Target, thymidylate kinase (dtmk-1) from Caenorhabditis elegans: MATDQKRGLLIVFEGLDRSGKSTQAKRLVESINKKSTESGDASSSPSAVLQAFPDRSSSIGKLIDQYLRKEIDMDEHALHLLFSADRFSKNQMIRDNIAKGIDVICDRYCYSGVAYSLAKGLPEQWVRSSDVGLPKPDAVLFFDVSPEVAAQRGGFGEERLETATIQQKVAAVMPTLRDDAYWKTVNADGDLDSVEKNVFRIYENLDREKPFESLEKI

Starting antibody Fv, numbered sequentially along each chain: VH: QITLKESGPTLVKPTQTLTLTCTVSGFSLSSYGVHWIRQPPGKALEWLGVIYSGGSTDYNAAFMSRLTITKDNSKNQVVLTMNNMDPVDTATYYCARKDYYGWGSYFDYWGQGTLVTVSS VL: DIQMTQSPSSLSASVGDRVTITCKASQDIYDYVAWYQQKPGKAPKLLIYDASNLETGVPDRFSGSGYGTDFTFTISSLQPEDIATYFCQQYDNYPLTFGQGTKLEIK

This is the structural model for those sequences.
């Protein structure tokens, strides 16, 4: 039966490399925790936490990190499954935080895993099946950035998946994963402060609409 | 060129079922949801519901018991079915699409509308 | 349901006049308001979203303001082509709800 206490939200940030999404994920977590302190909620627990995928500090994530830094090679199917396993390794942590009323802000999720593997030409049905059973996000904030703006924002091509060719293919695939029941598109070409304002508006709308429902599964 | 166009009967008898089709062009139903909104003569617009790009729906609770929205992505069609029509359901029926970047449900593209009259 | 109460219900003004229309929400809806223009026999056209942001291609004589429960729509200098009915819409919660409209006429 529904409780009197609201659960936390699962919010996923997706987008191309250098779209500003990681910065915005950090800013959103900071904003939620600052607002909680100012409203007089004197809890020792945070109101929101950040979870990046891959988690490069975990055992699975360290293997993924070696691949991304070009230190090892691996079969593309094996890599896809490692990314999925990395997400499942955090499944219980995500559910526990949500049950405690703590928001979980994910920097990438299964949509990145699907988009990159489809961009590499792996079979669609197989690619989509490995993440079935993960918690379904309350929202996916998709950071839409022009390729020109993204290319200017950092060390292009330093990691294995950062080439213009891969990013272009991912940009073509990612919109096909959209479901506007819970995907919200963010125009990420603006300055960081204007994008942050829009992101927080989306968050505020979600917080009012959703908190009584159990978190669904993918 | 983005377009939405409503089609279906213009006259329905009380108790009958209304079926309206929204045919879309210039965008994909696999990427965008479509809303149904109606306007009774001389009255405010009333939101009926939405079918999202992934196929899930939300309905206005006032109409929920007799309203179904379905779609066929390959035909570019969204279908409104409303059972047990009554003369108070006489209205112009619109389909509409929300803005790509908008986070909220407000509509930048509308069909021309189709007037449905419910009378004996 | 959130009620949107719009005033006035009708308005008559001269070309060049400043026109103001208001909407009041039955609860705090922040700035989650859109404004539409509807000409006779036509579908509504989006003018303003998020209470104050002008939709692309809409003349800058149209503007909006407000936060919370009280919202204002303004035409700074009325033009003959602005004869229409104007509606507000909230999108804070489902069901989406609309004001009853303001019919604008030229003297």
């Amino acid at each position: 039966m529904a409780t009197d206490q609201k659960r936390g939200l699962l919010i996923v940030f997706e987008g191309l490399d250098r779209s500003g999404k990681s910065t915005q994920a950090k800013r959103l977590v900071e904003s939620i925790n600052k607002k909680s302190t100012e409203s007089g909620d004197a809890s020792s627990s945070p109101s929101a936490v950040l979870q990046a995928f891959p988690d490069r500090s975990s055992s699975i994530g360290k293997l993924i990190d070696q691949y991304l830094r070009k230190e090892i090679d691996m079969d593309e199917h094996a890599l896809h499954l490692l990314f999925s396993a990395d997400r499942f390794s955090k499944n219980q942590m995500i559910r526990d935080n949500i049950a405690k009323g703590i928001d979980v802000i994910c920097d990438r999720y299964c949509y990145s895993g699907v988009a990159y593997s489809l961009a590499k030409g792996l079979p669609e049905q197989w690619v989509r099946s490995s993440d079935v059973g993960l918690p379904k996000p309350d929202a996916v904030l998709f950071f839409d950035v022009s390729p020109e703006v993204a290319a200017q924002r950092g060390g292009f091509g330093e990691e294995r998946l950062e080439t213009a060719t891969i990013q272009q293919k991912v940009a073509a695939v990612m919109p096909t994963l959209r479901d506007d029941a819970y995907w919200k598109t963010v125009n990420a070409d603006g300055d960081l402060d204007s994008v942050e304002k829009n992101v927080f508006r989306i968050y505020e709308n979600l917080d009012r609409e959703k908190p009584f429902e159990s978190l669904e599964k993918i | 060129q983005i377009t939405l166009k409503e089609s279906g009967p213009t006259l329905v008898k009380p108790t009958q079922t209304l079926t309206l089709t929204c045919t879309v062009s210039g965008f994909s139903l696999s990427s965008y949801g479509v809303h149904w909104i109606r306007q009774p003569p001389g009255k405010a617009l009333e939101w009926l519901g939405v079918i999202y790009s992934g196929g899930s729906t939300d309905y206005n609770a006032a109409f929920m018991s007799r309203l179904t929205i379905t779609k066929d992505n390959s035909k570019n069609q969204v279908v409104l079915t409303m059972n047990n029509m009554d003369p108070v359901d006489t209205a112009t029926y619109y389909c509409a699409r929300k803005d790509y970047y908008g986070w909220g449900s407000y509509f930048d593209y509308w069909g021309q509308g189709t007037l449905v009259t419910v009378s004996s | 349901d959130i009620q949107m109460t719009q005033s006035p219900s009708s308005l008559s003004a001269s070309v060049g006049d400043r026109v103001t229309i208001t909407c009041k929400a039955s609860q705090d809806i922040y700035d989650y308001v859109a404004w539409y223009q509807q000409k006779p026999g036509k579908a509504p056209k989006l003018l303003i979203y998020d209470a104050s942001n002008l939709e692309t291609g809409v003349p800058d004589r149209f503007s909006g303001s407000g936060y919370g429960t009280d919202f204002t729509f303004t035409i700074s200098s009325l033009q003959p082509e602005d004869i229409a009915t104007y509606f507000c819409q909230q999108y804070d919660n489902y069901p989406l709800t609309f004001g009853q409209g303001t019919k604008l006429e030229i003297k």

All structures and effects on binding here are a prediction model's estimates, not measured results.

Trial 1. Note on heavy-chain S53T and D99G: predicted binding goes down sharply from the starting template. In CDR-H2, Ser53 hydrogen-bonds to target Asp180 and the backbone of target Arg178, while Asp99 in CDR-H3 has no stable contact. The mutant cannot be placed reliably on the target. Threonine's extra methyl may crowd this polar network, but the two mutations are not separated.

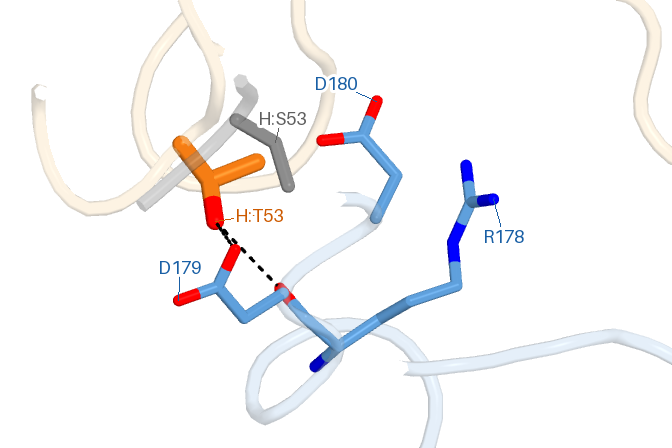
Heavy-chain S53T, with the old side chain gray, the new one orange, and target Arg178, Asp179 and Asp180 blue. Throughout, dashed lines are the polar contacts of just the one model drawn; the text counts only contacts that most of the models share.

Trial 2. Due to heavy-chain D99G and light-chain L96F, the modelled interaction is probably undermined. Neither position holds the target before or after. Heavy-chain Ser53 loses a hydrogen bond to target Asp180, which suggests an indirect disturbance of CDR-H2.

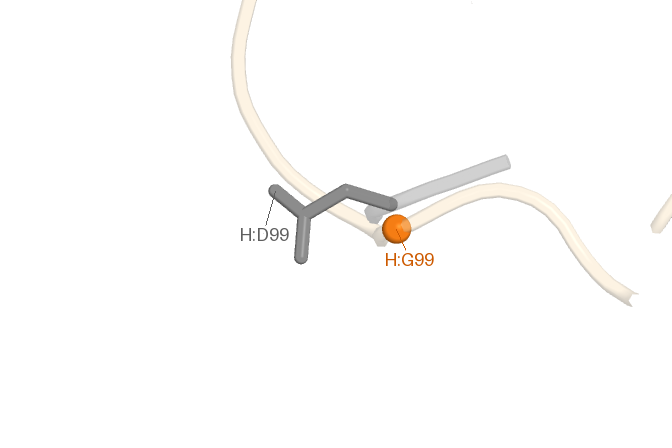
The site of heavy-chain D99G.

Trial 3. Carrying heavy-chain D58E and D99G, the binder probably binds worse than the template, as modelled. Position 58 in CDR-H2 stays off the target, and Gly99 only grazes target Arg178. New hydrogen bonds join heavy-chain Ser31 to the backbone of target Pro175, heavy-chain Tyr100 to target Asp144, and light-chain Tyr32 to target Asn205. These gains do not explain the result.

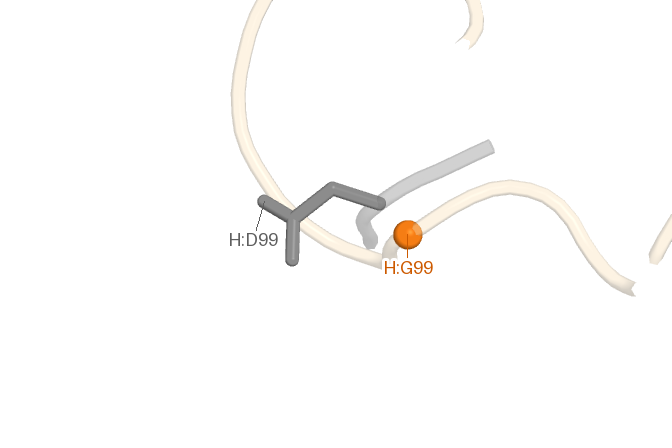
Heavy-chain D99G in close-up.

Trial 4. As a variant of the template, heavy-chain D99G with light-chain N53Y is probably a weaker binder in the prediction. Neither site engages the target with either residue. Heavy-chain Tyr100 gains a hydrogen bond to target Asp144, and heavy-chain Trp103 settles against target Lys184 and Leu206, so again the contacts offer no cause.

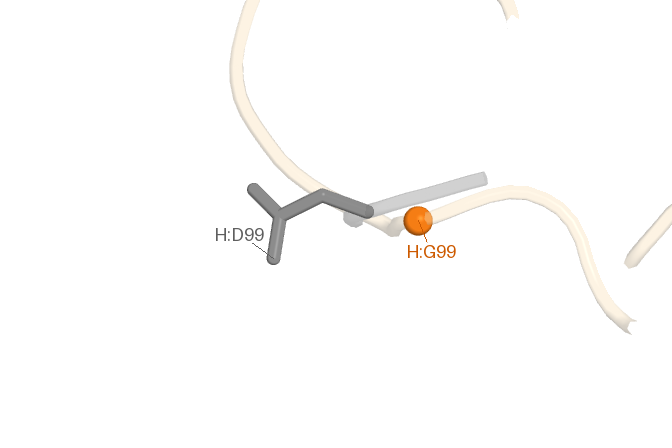
A view of heavy-chain D99G.

Trial 5. If heavy-chain D99G and light-chain D31E are introduced, binding is predicted to improve. In CDR-L1, Asp31 forms a salt bridge with Arg201 on a target helix. Glu31 keeps the bridge and also lies against the arginine, plausibly thanks to its extra methylene. Gly99 brushes target Arg178.

Heavy-chain Tyr100 gains hydrogen bonds to target Asp144 and Thr185, and heavy-chain Ser31 gains one to the backbone of target Pro175. Meanwhile, heavy-chain Tyr101 releases target Asp144, and light-chain Asp50 loses its bridge to target Arg201. Both mutations enter the template.

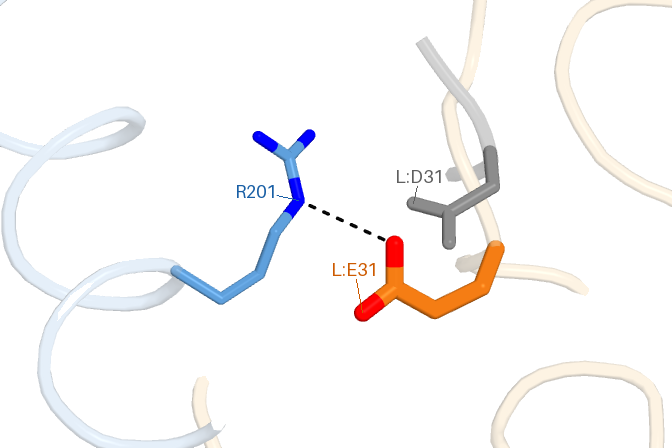
Light-chain D31E beside target Arg201.

Trial 6. Note on heavy-chain S105N and light-chain E31D: predicted binding more or less stays put. Asp31 retains both the salt bridge and the packing with target Arg201, so these do not require glutamate's length. Position 105 in CDR-H3 makes no lasting contact either way. Gains such as heavy-chain Lys98 against target Asp180 may offset losses such as the backbone hydrogen bond from heavy-chain Trp103 to target Lys184. The template is unchanged.

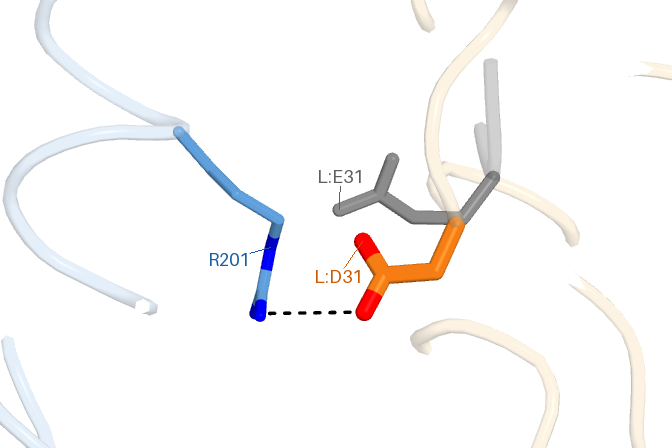
Light-chain E31D beside target Arg201.

Trial 7. Due to light-chain E31D and T56R, the computed interaction is severely undermined. Asp31 bridges to target Arg201 but no longer rests against it, and position 56 in CDR-L2 remains out of contact. Heavy-chain Tyr100 leaves target Arg178, and heavy-chain Trp103 loses its backbone bond to target Lys184. These scattered losses may contribute, though they hardly explain so large a drop.

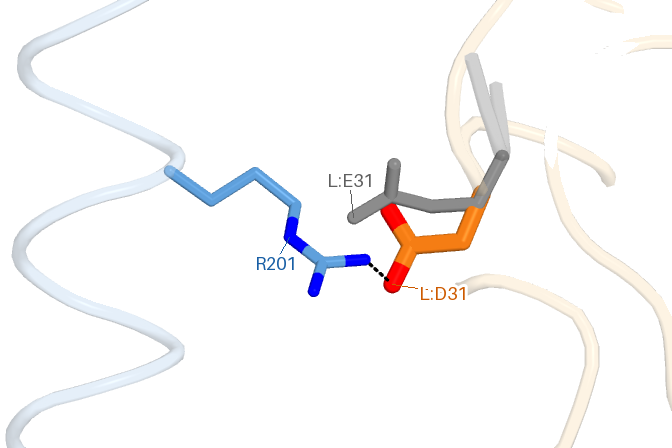
Light-chain E31D with target Arg201.

Trial 8. Carrying light-chain E31D and D50Y, the binder is expected to bind far worse than the template. Asp31 preserves both contacts with target Arg201, and neither Asp50 nor Tyr50 in CDR-L2 holds the target. In the heavy chain, Ser31 and Ser53 lose hydrogen bonds to the target backbone at Pro175 and Arg178, respectively, and Tyr100 no longer lies against target Asp144. Replacing a small acid with a bulky ring may shift how the whole Fv sits.

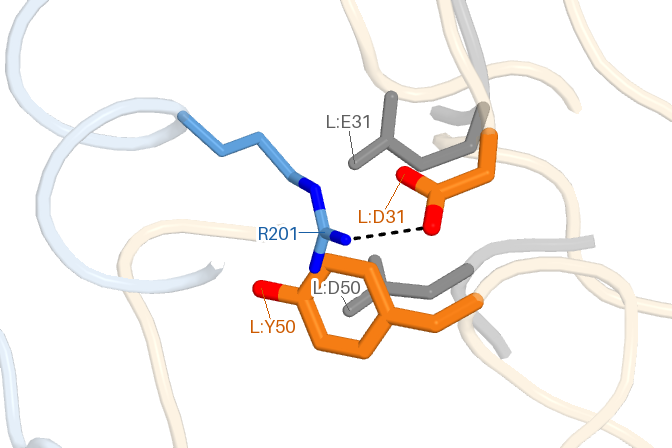
Light-chain E31D and D50Y with target Arg201.

Trial 9. As a variant of the template, heavy-chain S105D with light-chain E31D and D50E is predicted to be about equally effective. Glu50 reaches target Arg201 for a salt bridge, Asp31 keeps only its bridge to that arginine, and position 105 stays unengaged. Heavy-chain Gly54 gains a backbone hydrogen bond to target Lys217. These additions may be cancelled out as light-chain Tyr30 and Asp92 release target Arg208 and heavy-chain Trp103 loses its bond to target Lys184. The template stands.

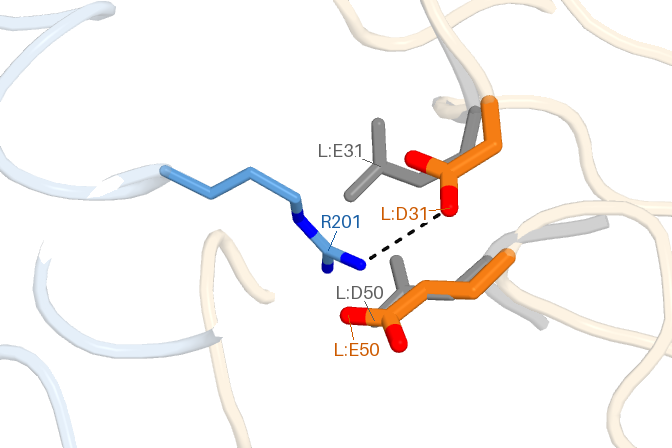
Light-chain E31D and D50E with target Arg201.

Trial 10. If heavy-chain Y106P and light-chain E31D are introduced, binding is predicted to weaken greatly. No dependable binding arrangement emerges. Tyr106 has no stable target contact in the template, but proline restricts the backbone and removes its amide hydrogen, which could distort CDR-H3. Since Asp31 is tolerated in other variants, proline is the likelier cause.

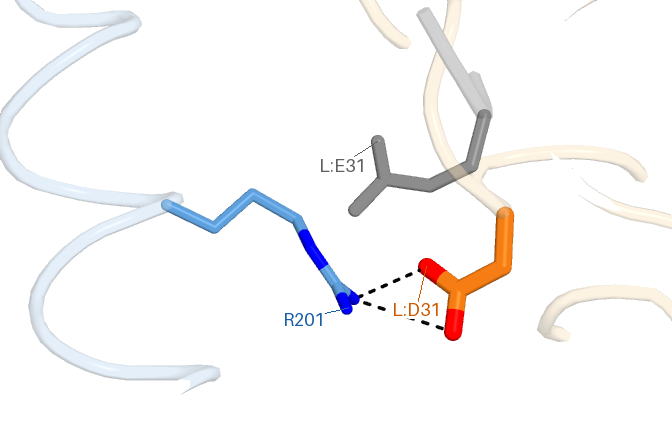
A view of light-chain E31D and target Arg201.

Trial 11. Note on heavy-chain H35N and light-chain E31D: predicted binding goes up slightly. Asp31 maintains the salt bridge and packing with target Arg201. Position 35 in CDR-H1 has no steady contact as either residue, yet heavy-chain Lys98 now rests against target Asp180, while heavy-chain Trp103 loses its backbone bond to target Lys184. The smaller asparagine may give the neighbouring loops room to settle. This becomes the template, with light-chain position 31 back at its starting aspartate.

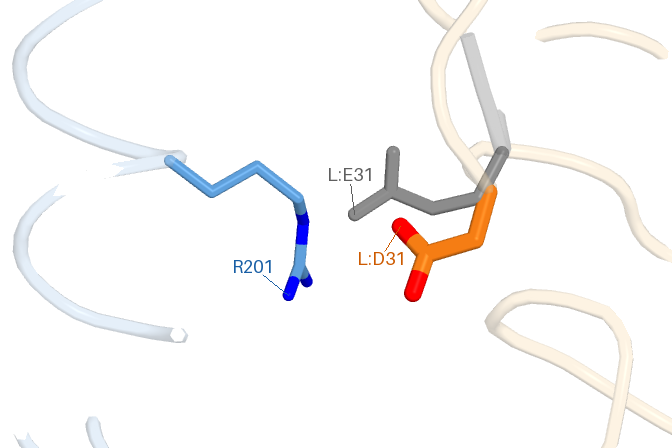
Light-chain E31D next to target Arg201.

Trial 12. Due to heavy-chain S30R and N35H, the predicted interaction is undermined. Arg30 in CDR-H1 only skims target Arg178, as serine did, and may bring like charges together. His35 makes no direct contact, but heavy-chain Lys98 loses its packing with target Asp180. Heavy-chain Trp103 trades target Asn205 for Ile202.

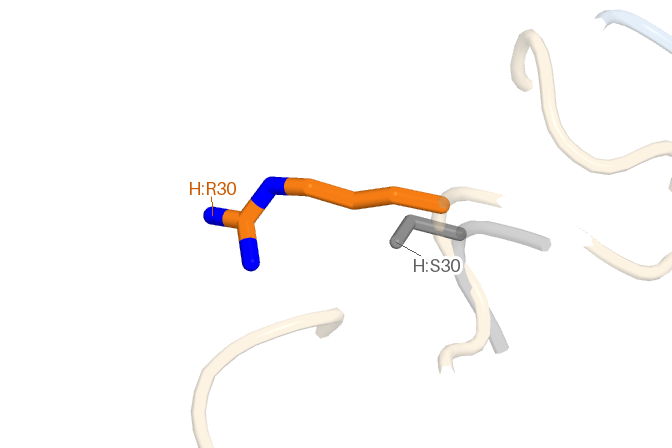
The site of heavy-chain S30R.

Trial 13. Carrying heavy-chain N35H and S105A, the binder is computed to bind far worse than the template. Neither position contacts the target steadily, before or after. Heavy-chain Lys98 loses both its packing with target Asp180 and its hydrogen bond to that residue's backbone. Removing the Ser105 hydroxyl may also unsettle CDR-H3, though its share is unknown.

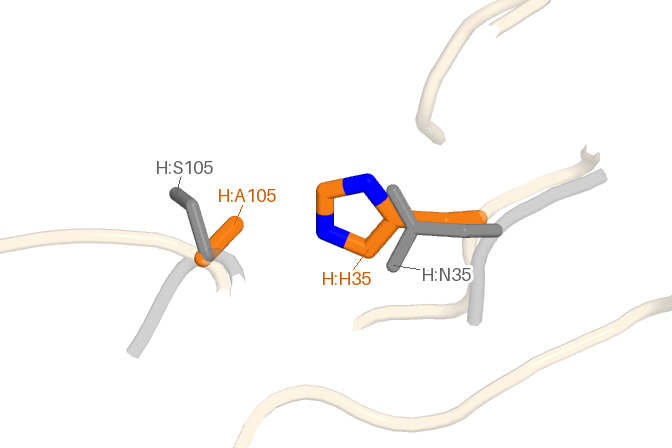
The sites of heavy-chain N35H and S105A.

Trial 14. As a variant of the template, heavy-chain N35H with light-chain L96W is a weaker predicted binder. Both sites remain off the target, and heavy-chain Tyr101 replaces Tyr100 as hydrogen-bond partner of target Asp144. Heavy-chain Lys98 again lets go of target Asp180. That loss accompanies each return to His35, suggesting that Asn35 supports the contact, although trial 6 shows the packing can form with histidine.

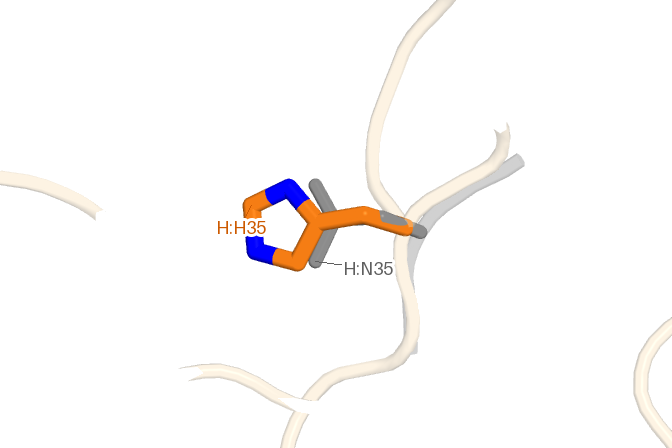
Heavy-chain N35H in close-up.

Trial 15. If light-chain Y91H, D92N and N93S are introduced, binding is expected to improve. In CDR-L3, Asp92 only brushes Asn205 on the target helix, whereas Asn92 hydrogen-bonds to it. An amide can both donate and accept hydrogen bonds, which may suit this neutral partner. Positions 91 and 93 stay out of contact. Heavy-chain Trp103 gains packing with target Ile202, while light-chain Asp31 and Tyr32 lose theirs with target Arg201 and Asn205, respectively. No single mutation can take the credit, and all three are kept.

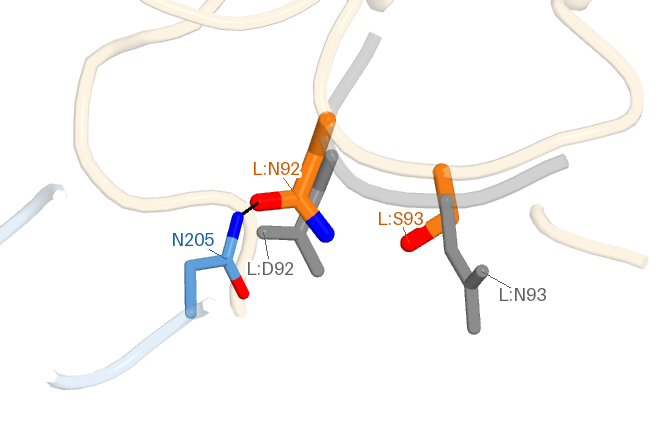
Light-chain D92N and N93S with target Asn205.

The best design carries heavy-chain H35N and D99G with light-chain Y91H, D92N and N93S. Its interface is modelled confidently, and it is predicted to bind far better than the start.

Final sequence: VH: QITLKESGPTLVKPTQTLTLTCTVSGFSLSSYGVNWIRQPPGKALEWLGVIYSGGSTDYNAAFMSRLTITKDNSKNQVVLTMNNMDPVDTATYYCARKGYYGWGSYFDYWGQGTLVTVSS VL: DIQMTQSPSSLSASVGDRVTITCKASQDIYDYVAWYQQKPGKAPKLLIYDASNLETGVPDRFSGSGYGTDFTFTISSLQPEDIATYFCQQHNSYPLTFGQGTKLEIK

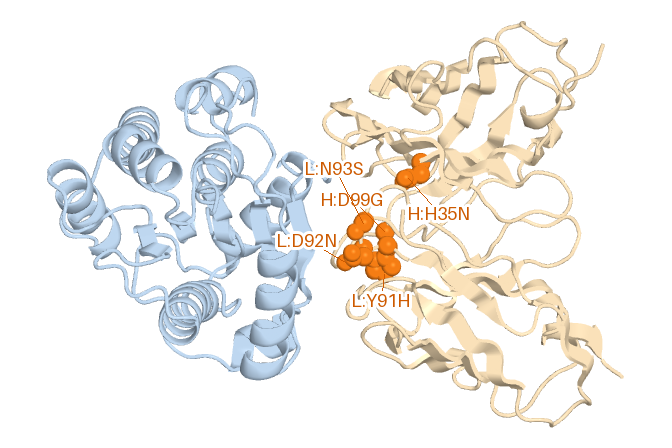
The final complex, with the target pale blue, the binder pale orange, and side chains that differ from the start as orange spheres.

The predictions favor a binder that holds three parts of this target. At the target loop from Arg178 to Ala181, they favor small heavy-chain residues, with Ser31, Gly33, Ser53 and Gly54 supplying hydrogen bonds while Tyr52 and Lys98 pack against target Asp180. Along the target strands, at Asp144 and Lys184 to Asn187, they favor an aromatic CDR-H3. Heavy-chain Tyr100 and Tyr101 cover the surface, Gly102 pairs with the backbone of target Thr185, and Trp103 spans from target Lys184 to Ile202, Asn205 and Leu206. At the target helix, they favor an acid of either length at light-chain position 31 for Arg201 and, as part of the combined CDR-L3 change, an amide at light-chain position 92 for Asn205.

Behind the interface, the predictions favor asparagine at heavy-chain position 35 and accept glycine at 99 in some combinations. They disfavor variants with threonine at heavy-chain 53, arginine at 30, alanine at 105 or proline at 106, and those with aromatic rings at light-chain 50 or 96 or arginine at 56. Each of these appears only alongside another mutation, so the individual cautions remain inferences.